Editing a minibinder against a hemerythrin-like protein

The target was a hemerythrin-like domain-containing protein from Burkholderiales, with this sequence: MAHLNWTPDLETGIREIDGQHKRIVDYINQLYDARDHHDREAVGAVIDEMVDYTLSHFAFEESLMADAGYMFAGPHKKVHDLFTRKVGEYRMRFEAGEDVASELHAMLSRWLFNHIRNDDRSYADAVKVYLKNVSHGEADMKAQIKEELIRELQLKKKRGFFARMFGRDD

The starting design was a helical minibinder of 72 residues: MEEAFEFLVIFFFFVLSSLIDLGELEEDDFDEAFERFLEYLASLSREELERLVEEVEDMDAEEMIDFIERFR

Computed backbone of the complex, before any changes:
Amino acid sequence: MAHLNWTPDLETGIREIDGQHKRIVDYINQLYDARDHHDREAVGAVIDEMVDYTLSHFAFEESLMADAGYMFAGPHKKVHDLFTRKVGEYRMRFEAGEDVASELHAMLSRWLFNHIRNDDRSYADAVKVYLKNVSHGEADMKAQIKEELIRELQLKKKRGFFARMFGRDD
Amino acid sequence: MEEAFEFLVIFFFFVLSSLIDLGELEEDDFDEAFERFLEYLASLSREELERLVEEVEDMDAEEMIDFIERFR
């Protein structure tokens, strides 16, 4: 395994969120380094710090989604709850003496990219329009954003479903 | 059927995709579970769909996993 590299397609365009996501990437890379050095105490410290930071990050995202009236804030929070449960399981297995660092790192690497690209970018568009409209006060814009987001999610569902069935173009 | 149905479809899509990314489900399980869920939703009245929205919104992570397992 190697360090994760930050790529522009991970950027939401919300400065605070992008900074927080970069910090989470840094924690994932610290986990790799602690595992690579066989330093169990360092692995435990990184797990604890990463869990605490991620919970704070989720609370911030959920607050932004609520303020913006993002239609899928509820489903997005459920995704956060599932992640939190899963990391808690890894923490418990670690405290029980299991060597979880490689498995955890692989899961975090996969989860981070998919969550940011698929879930966080969806709310980012709504939040950016909301922040723009706070100075303009347009209820019509809010209804328009909601309609466009539903349409985009429906298109992603259709594309993803058929891509899984017909994912090779030869 | 409109808003409640669409919300539940998107909810299930988000949760199912997340469980795959977390390693709780295999990618190959996605389509069958999703089809079974759609069949379940199709069997519900409008009132039952609206009640289900309230139920899923109140679920914790363990309840969500148990709920999804009904459709594997």
């Amino acid at each position: 395994m190697a360090h994760l590299n930050w790529t522009p397609d991970l950027e939401t365009g919300i400065r605070e969120i992008d900074g927080q996501h970069k910090r989470i990437v840094d924690y994932i890379n610290q986990l790799y380094d602690a595992r690579d050095h066989h330093d169990r105490e360092a692995v435990g410290a990184v797990i604890d710090e990463m869990v605490d930071y991620t919970l704070s990050h989720f609370a911030f995202e959920e607050s932004l989604m609520a303020d913006a009236g993002y239609m899928f804030a509820g489903p997005h929070k459920k995704v956060h709850d599932l992640f939190t449960r899963k990391v808690g399981e890894y923490r418990m297995r670690f405290e029980a003496g299991e060597d979880v660092a490689s498995e955890l790192h692989a899961m975090l690497s996969r989860w981070l990219f998919n969550h940011i690209r698929n879930d966080d970018r969806s709310y980012a568009d709504a939040v950016k329009v909301y922040l723009k409209n706070v100075s303009h006060g347009e209820a019509d814009m809010k209804a328009q954003i909601k309609e466009e987001l539903i349409r985009e999610l429906q298109l992603k569902k259709k594309r993803g479903f058929f891509a899984r069935m017909f994912g090779r173009d030869d | 059927m409109e808003e409640a149905f669409e919300f539940l479809v998107i909810f299930f899509f988000f949760v199912l995709s997340s469980l795959i990314d977390l390693g709780e489900l295999e990618e190959d399980d996605f389509d069958e579970a999703f089809e079974r869920f759609l069949e379940y939703l199709a069997s519900l009245s409008r009132e039952e769909l609206e009640r289900l929205v309230e139920e899923v919104e109140d679920m914790d992570a363990e309840e969500m996993i148990d709920f999804i397992e009904r459709f594997r």

The site centered on a helical face of the target, where P75, V79, L82, F83, M107 and W111 offered a mostly nonpolar surface. Around it lay the target's basic K78, R85, K86 and R110, its acidic D81 and E89, and a loop bearing M71 and F72. The binder laid its first and fourth helices against this face, with further contacts from its loops and the end of its third helix.

All structures and effects on binding described here were computed, and none was measured. Each trial was compared with the parent sequence, meaning the best design up to that point, and edits always refer to binder residues.

Trial 1. I20->R left predicted binding essentially unchanged. In the first helix, I20 only grazed target R110, and the arginine did the same. Putting one positive side chain near another might seem costly, but this position probably lay too far toward the rim to matter. The edit was not kept.

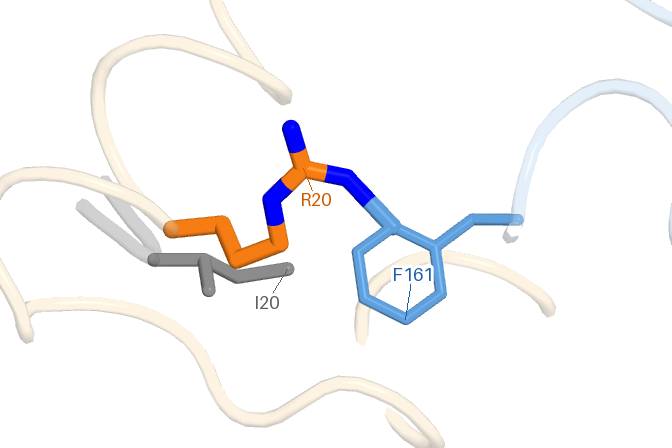
I20->R near target F161, with the old side chain in gray, the new one in orange and the target in blue. In every panel, a dashed line is a polar contact in that particular model; the text counts only contacts that most of the models share.

Trial 2. F11->A + L19->I + L22->M scored below the parent sequence and was discarded. All three sat in the first helix. A11 rested against target P75 but gave up the phenylalanine's light touch on K78, while I19 retained the contact with target L82. L22 had nestled among target L82, F83, K86, M107 and W111, and methionine no longer reached M107. Binder F14 also lost target P75, and binder A61 lost target R85. A looser nonpolar fit is a plausible explanation, though no single edit can be blamed.

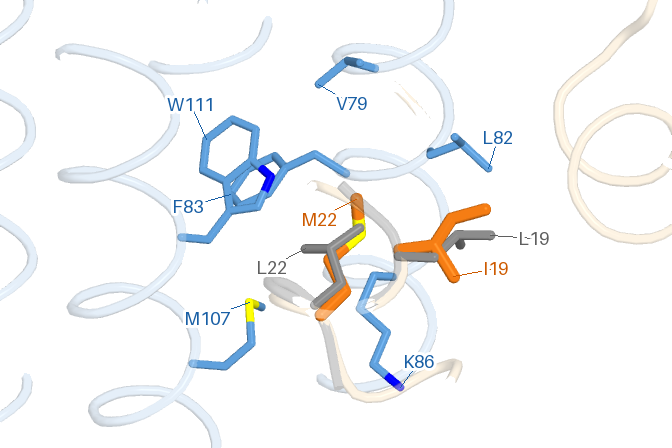
L22->M and L19->I beside target V79, L82, F83, K86, M107 and W111.

Trial 3. E24->K was predicted to destabilize the complex severely and was rejected. From the loop after the first helix, E24 had formed salt bridges with target R85 and K86, despite lying near the like-charged E89. With lysine, the binder could not be placed reliably, so its new contacts were unknown. The likely cause was that charge reversal turned attraction to the basic pair into repulsion.

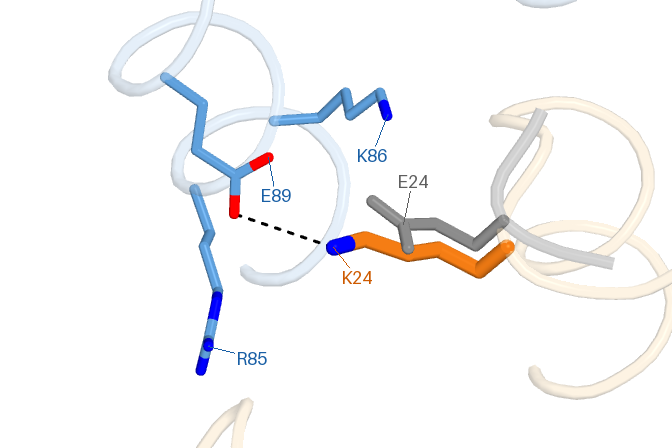
E24->K with target R85, K86 and E89.

Trial 4. E24->K + I65->T was predicted to bind worse, and the parent sequence stayed. Besides reversing the loop's charge, this pair put a smaller, polar residue in the fourth helix, where I65 had leaned on target L82 and R85. The drop was less steep than with E24->K alone, but this model also gave no trustworthy placement, so it said little about threonine.

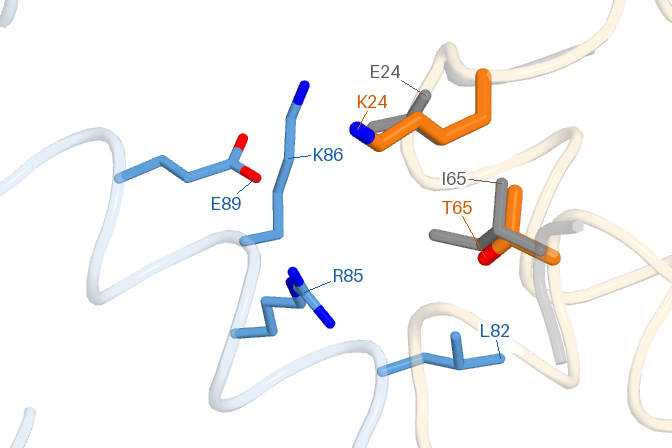
E24->K + I65->T with target L82, R85, K86 and E89.

Trial 5. F7->Y + L41->V improved predicted binding and became the parent sequence. Tyrosine preserved the first helix's aromatic contact with target P75 while adding a hydroxyl group. Position 41, in the second helix, had no lasting contact with the target in either form. Elsewhere, binder F11 settled against target K78, and binder E24 lay less snugly against target K86 while keeping its salt bridges. These modest changes did not clearly explain the gain or show which edit supplied it.

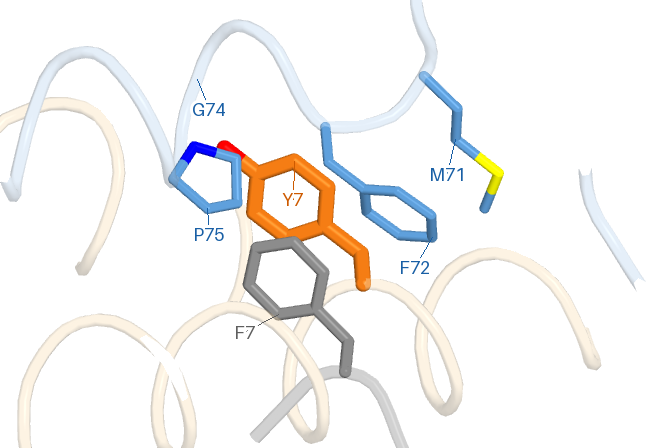
F7->Y near target M71, F72, G74 and P75.

Trial 6. M64->T scored above the parent sequence and was carried forward. In the fourth helix, methionine had lain against target K78 and L82, whereas threonine merely brushed K78. New contacts appeared elsewhere: binder E3 met target M71, binder D21 rested against target R110, and the backbone of binder V56 hydrogen-bonded to target K78. The shorter side chain may have let the rest of the binder seat more comfortably.

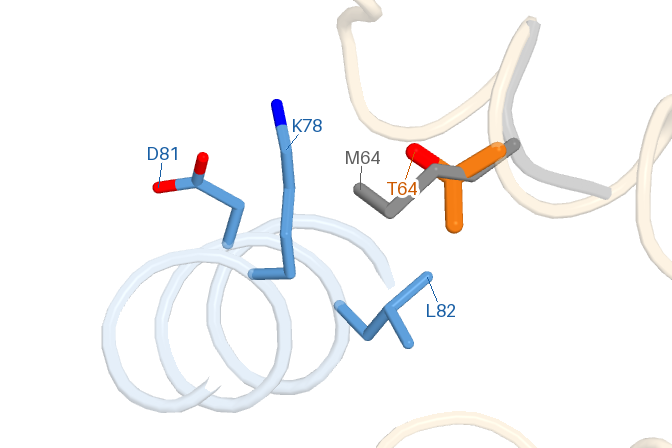
M64->T beside target K78, D81 and L82.

Trial 7. E24->D + I65->M made no appreciable difference to predicted binding and was not adopted. Aspartate maintained the salt bridges to target R85 and K86, lay against K86, and was no longer close to E89. Methionine covered target L82 and R85 as isoleucine had, and binder F14 picked up target H76. Set beside the lysine trials, this suggested that charge mattered more than length at position 24.

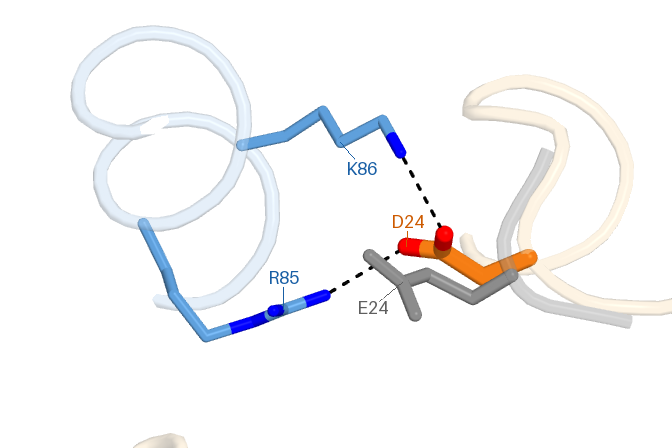
E24->D with target R85 and K86, the old binder superimposed on the new pose.

Trial 8. F14->L + E24->K sharply reduced predicted binding and was dropped. In the first helix, F14 had touched target P75 and V79, but leucine held only P75. K24 found no stable partner in place of the salt bridges, the binder moved on the target, and binder E62 lay less closely against target R85. Since E24->K had been very damaging alone, leucine's own effect could not be separated out.

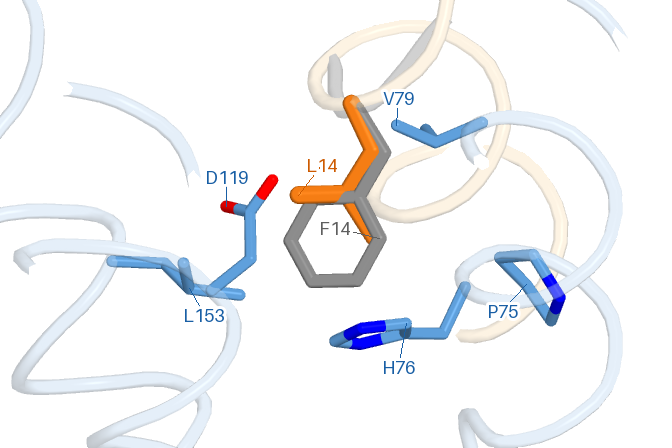
F14->L near target P75, H76, V79, D119 and L153, with the old binder overlaid on the new pose.

Trial 9. E57->Q scored level with the parent sequence and was set aside. This third-helix residue hydrogen-bonded to target K78 through its backbone, and glutamine did likewise, although the binder's placement changed. A main-chain bond does not require a particular side chain, which probably explains why the charge was dispensable.

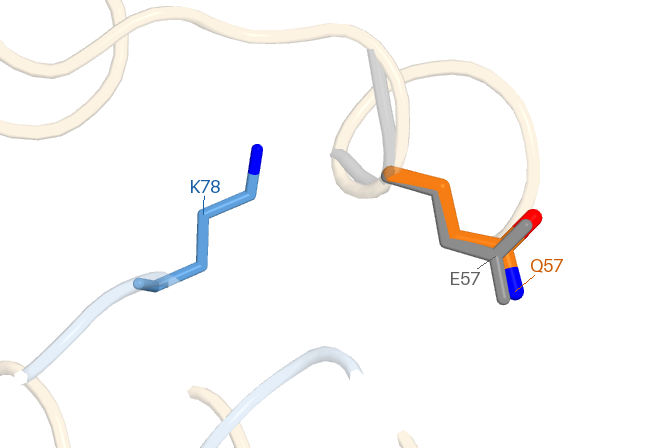
E57->Q and target K78, with the old binder laid over the new pose.

Trial 10. With E62->Q, predicted binding was about the same, so the glutamate stayed. In the fourth helix, E62 had rested against target R85 and formed a salt bridge with it, while glutamine made a hydrogen bond instead. A neutral polar partner apparently sufficed here, perhaps because binder E24 already offered that arginine a negative charge.

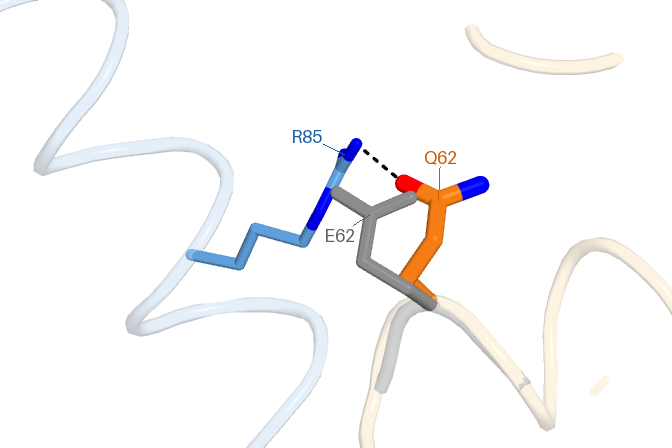
E62->Q and target R85, with the old binder superimposed on the new pose.

Trial 11. F14->M was predicted to stabilize the complex and gave the next parent sequence. Methionine retained the ring's contacts with target P75 and V79 and also reached H76 and D119, although binder E3 slipped away from target M71. A slender, flexible side chain may have followed this stretch of surface better than a rigid ring.

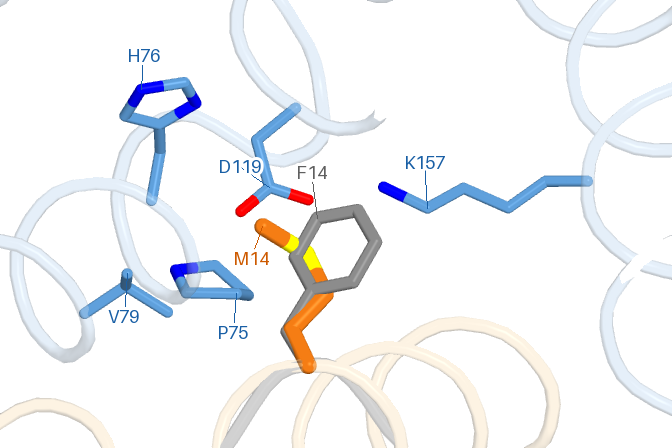
F14->M among target P75, H76, V79, D119 and K157, with the old binder overlaid on the new pose.

Trial 12. E27->Q left the design, by the model, about as likely to bind, and was not retained. Neither residue at this second-helix position engaged the target consistently, so the charge probably had little to contribute. Binder E3 regained target M71 without evident benefit.

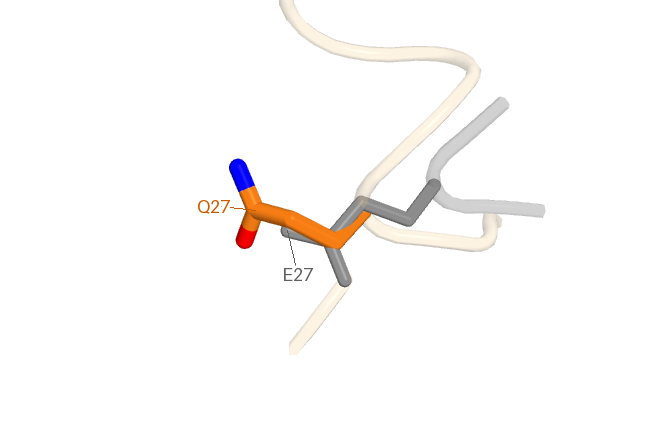
E27->Q, with no target residue near enough to be drawn.

Trial 13. D31->P scored on a par with the parent sequence and was passed over. This second-helix position also stayed clear of the target, and binder E3 again touched target M71. Proline can disrupt a helix, so the neutral outcome suggests local tolerance and should not be generalized.

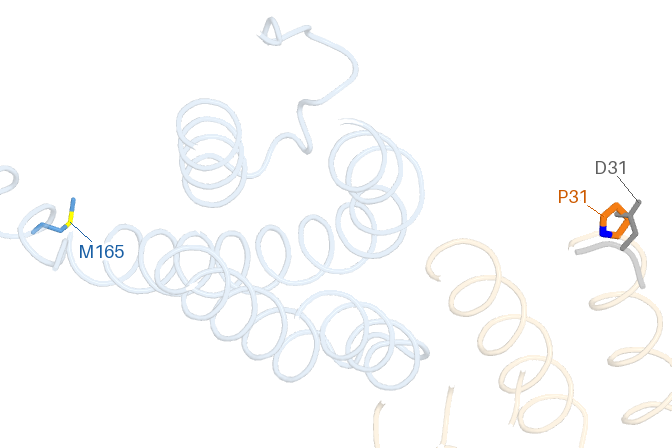
D31->P and target M165.

Trial 14. F13->R + F34->M + T64->V was predicted to bind better, and all three edits were carried forward. In the first helix, F13 had lain against target K157 and F161, and in the second, F34 had grazed target F162. Neither replacement made a persistent contact, so those interactions near the target's C-terminus appeared expendable. Valine, shaped like threonine but nonpolar, met target L82. Binder E3 recovered target M71, while binder V56 lost its backbone bond to target K78. The nonpolar match at position 64 may have helped, but it was not tested alone.

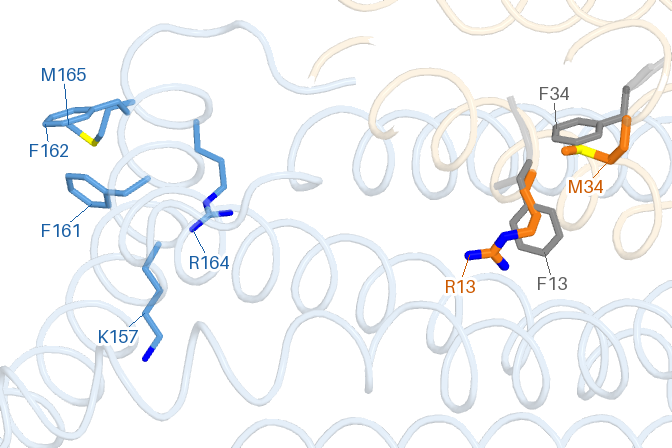
F13->R and F34->M near target K157, F161, F162, R164 and M165.

Trial 15. E3->Q + S18->L + D21->S scored far below the parent sequence and was rejected. Among these first-helix edits, Q3 preserved the contact with target M71. S18 had touched target V79 and hydrogen-bonded to W111, whereas leucine lost that bond and lay against L82, F83 and W111. Meanwhile, binder L19 lost target L82, and binder L22 lost both L82 and F83, as though crowded out. S21 kept the backbone bond to target R110 and the contact with W111, but lacked the aspartate's hydrogen bond to N114 and its close fit against R110 and N114. Crowding, lost polar bonds or both could account for the fall.

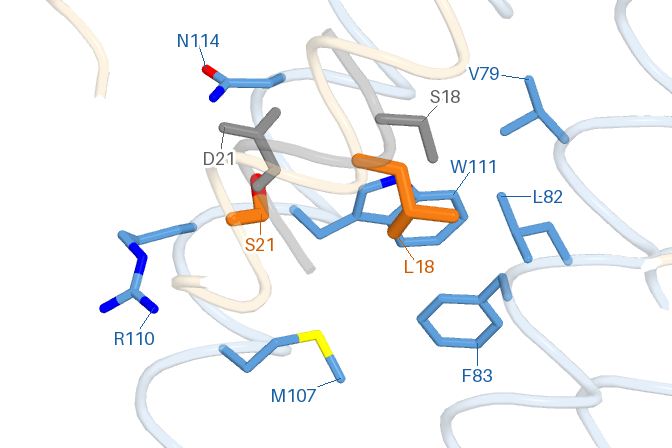
D21->S and S18->L with target V79, L82, F83, M107, R110, W111 and N114.

Trial 16. E6->R + I10->E + M59->F produced no clear change in predicted binding and was not kept. In the first helix, position 6 switched from target F72 to M71, and E10 still touched F72 despite its charge. In the loop before the fourth helix, F59 maintained the backbone bond to target K78. Binder V64 gained target K78, while binder E3 and Y7 lost target M71 and F72, respectively. The edge of the site seemed accommodating, although gains and losses may have canceled.

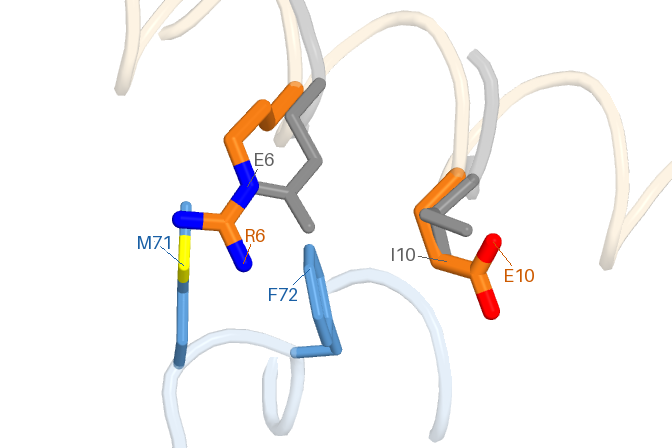
E6->R and I10->E beside target M71 and F72.

The best design overall came from trial 14 and carried F7->Y + F13->R + F14->M + F34->M + L41->V + M64->V. It scored far above the starting design, and its interface was predicted with confidence.

Final sequence: MEEAFEYLVIFFRMVLSSLIDLGELEEDDFDEAMERFLEYVASLSREELERLVEEVEDMDAEEVIDFIERFR

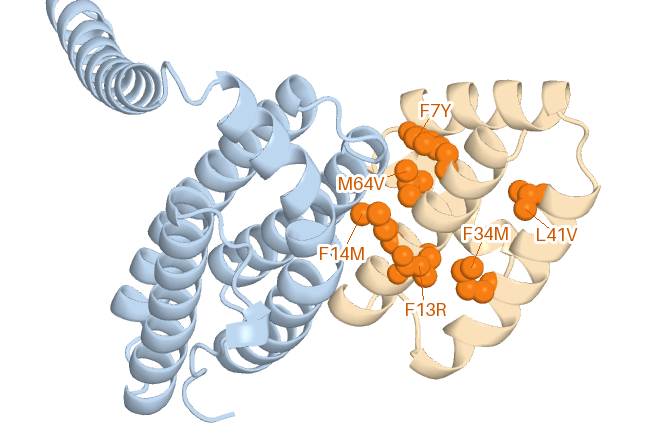
The whole final complex, with the target in pale blue, the binder in pale orange and side chains that differ from the start as orange spheres.

For this target, the predictions favored a well-fitted nonpolar center with polar partners around it. Binder V15, L19, L22, V64 and I65 gathered around target L82, with L22 extending to F83, M107 and W111. Methionine was preferred to phenylalanine at binder position 14, over target P75 and V79, and a short, branched residue to methionine at 64. Aromatic Y7 and F11 covered target P75, though their individual contributions were not isolated.

The clearest preference was for an acid at binder position 24, facing target R85 and K86. The predictions also supported keeping a small hydrogen-bonding residue at 18 for target W111 and aspartate at 21 for target R110 and N114, although these were only changed together. Binder positions 57 and 59 held target K78 through the backbone and tolerated new side chains, and 62 accepted a neutral polar residue. The models argued against lysine at 24, and against combinations that loosened the fit around L22 or added bulk at 18 while removing nearby hydrogen bonds.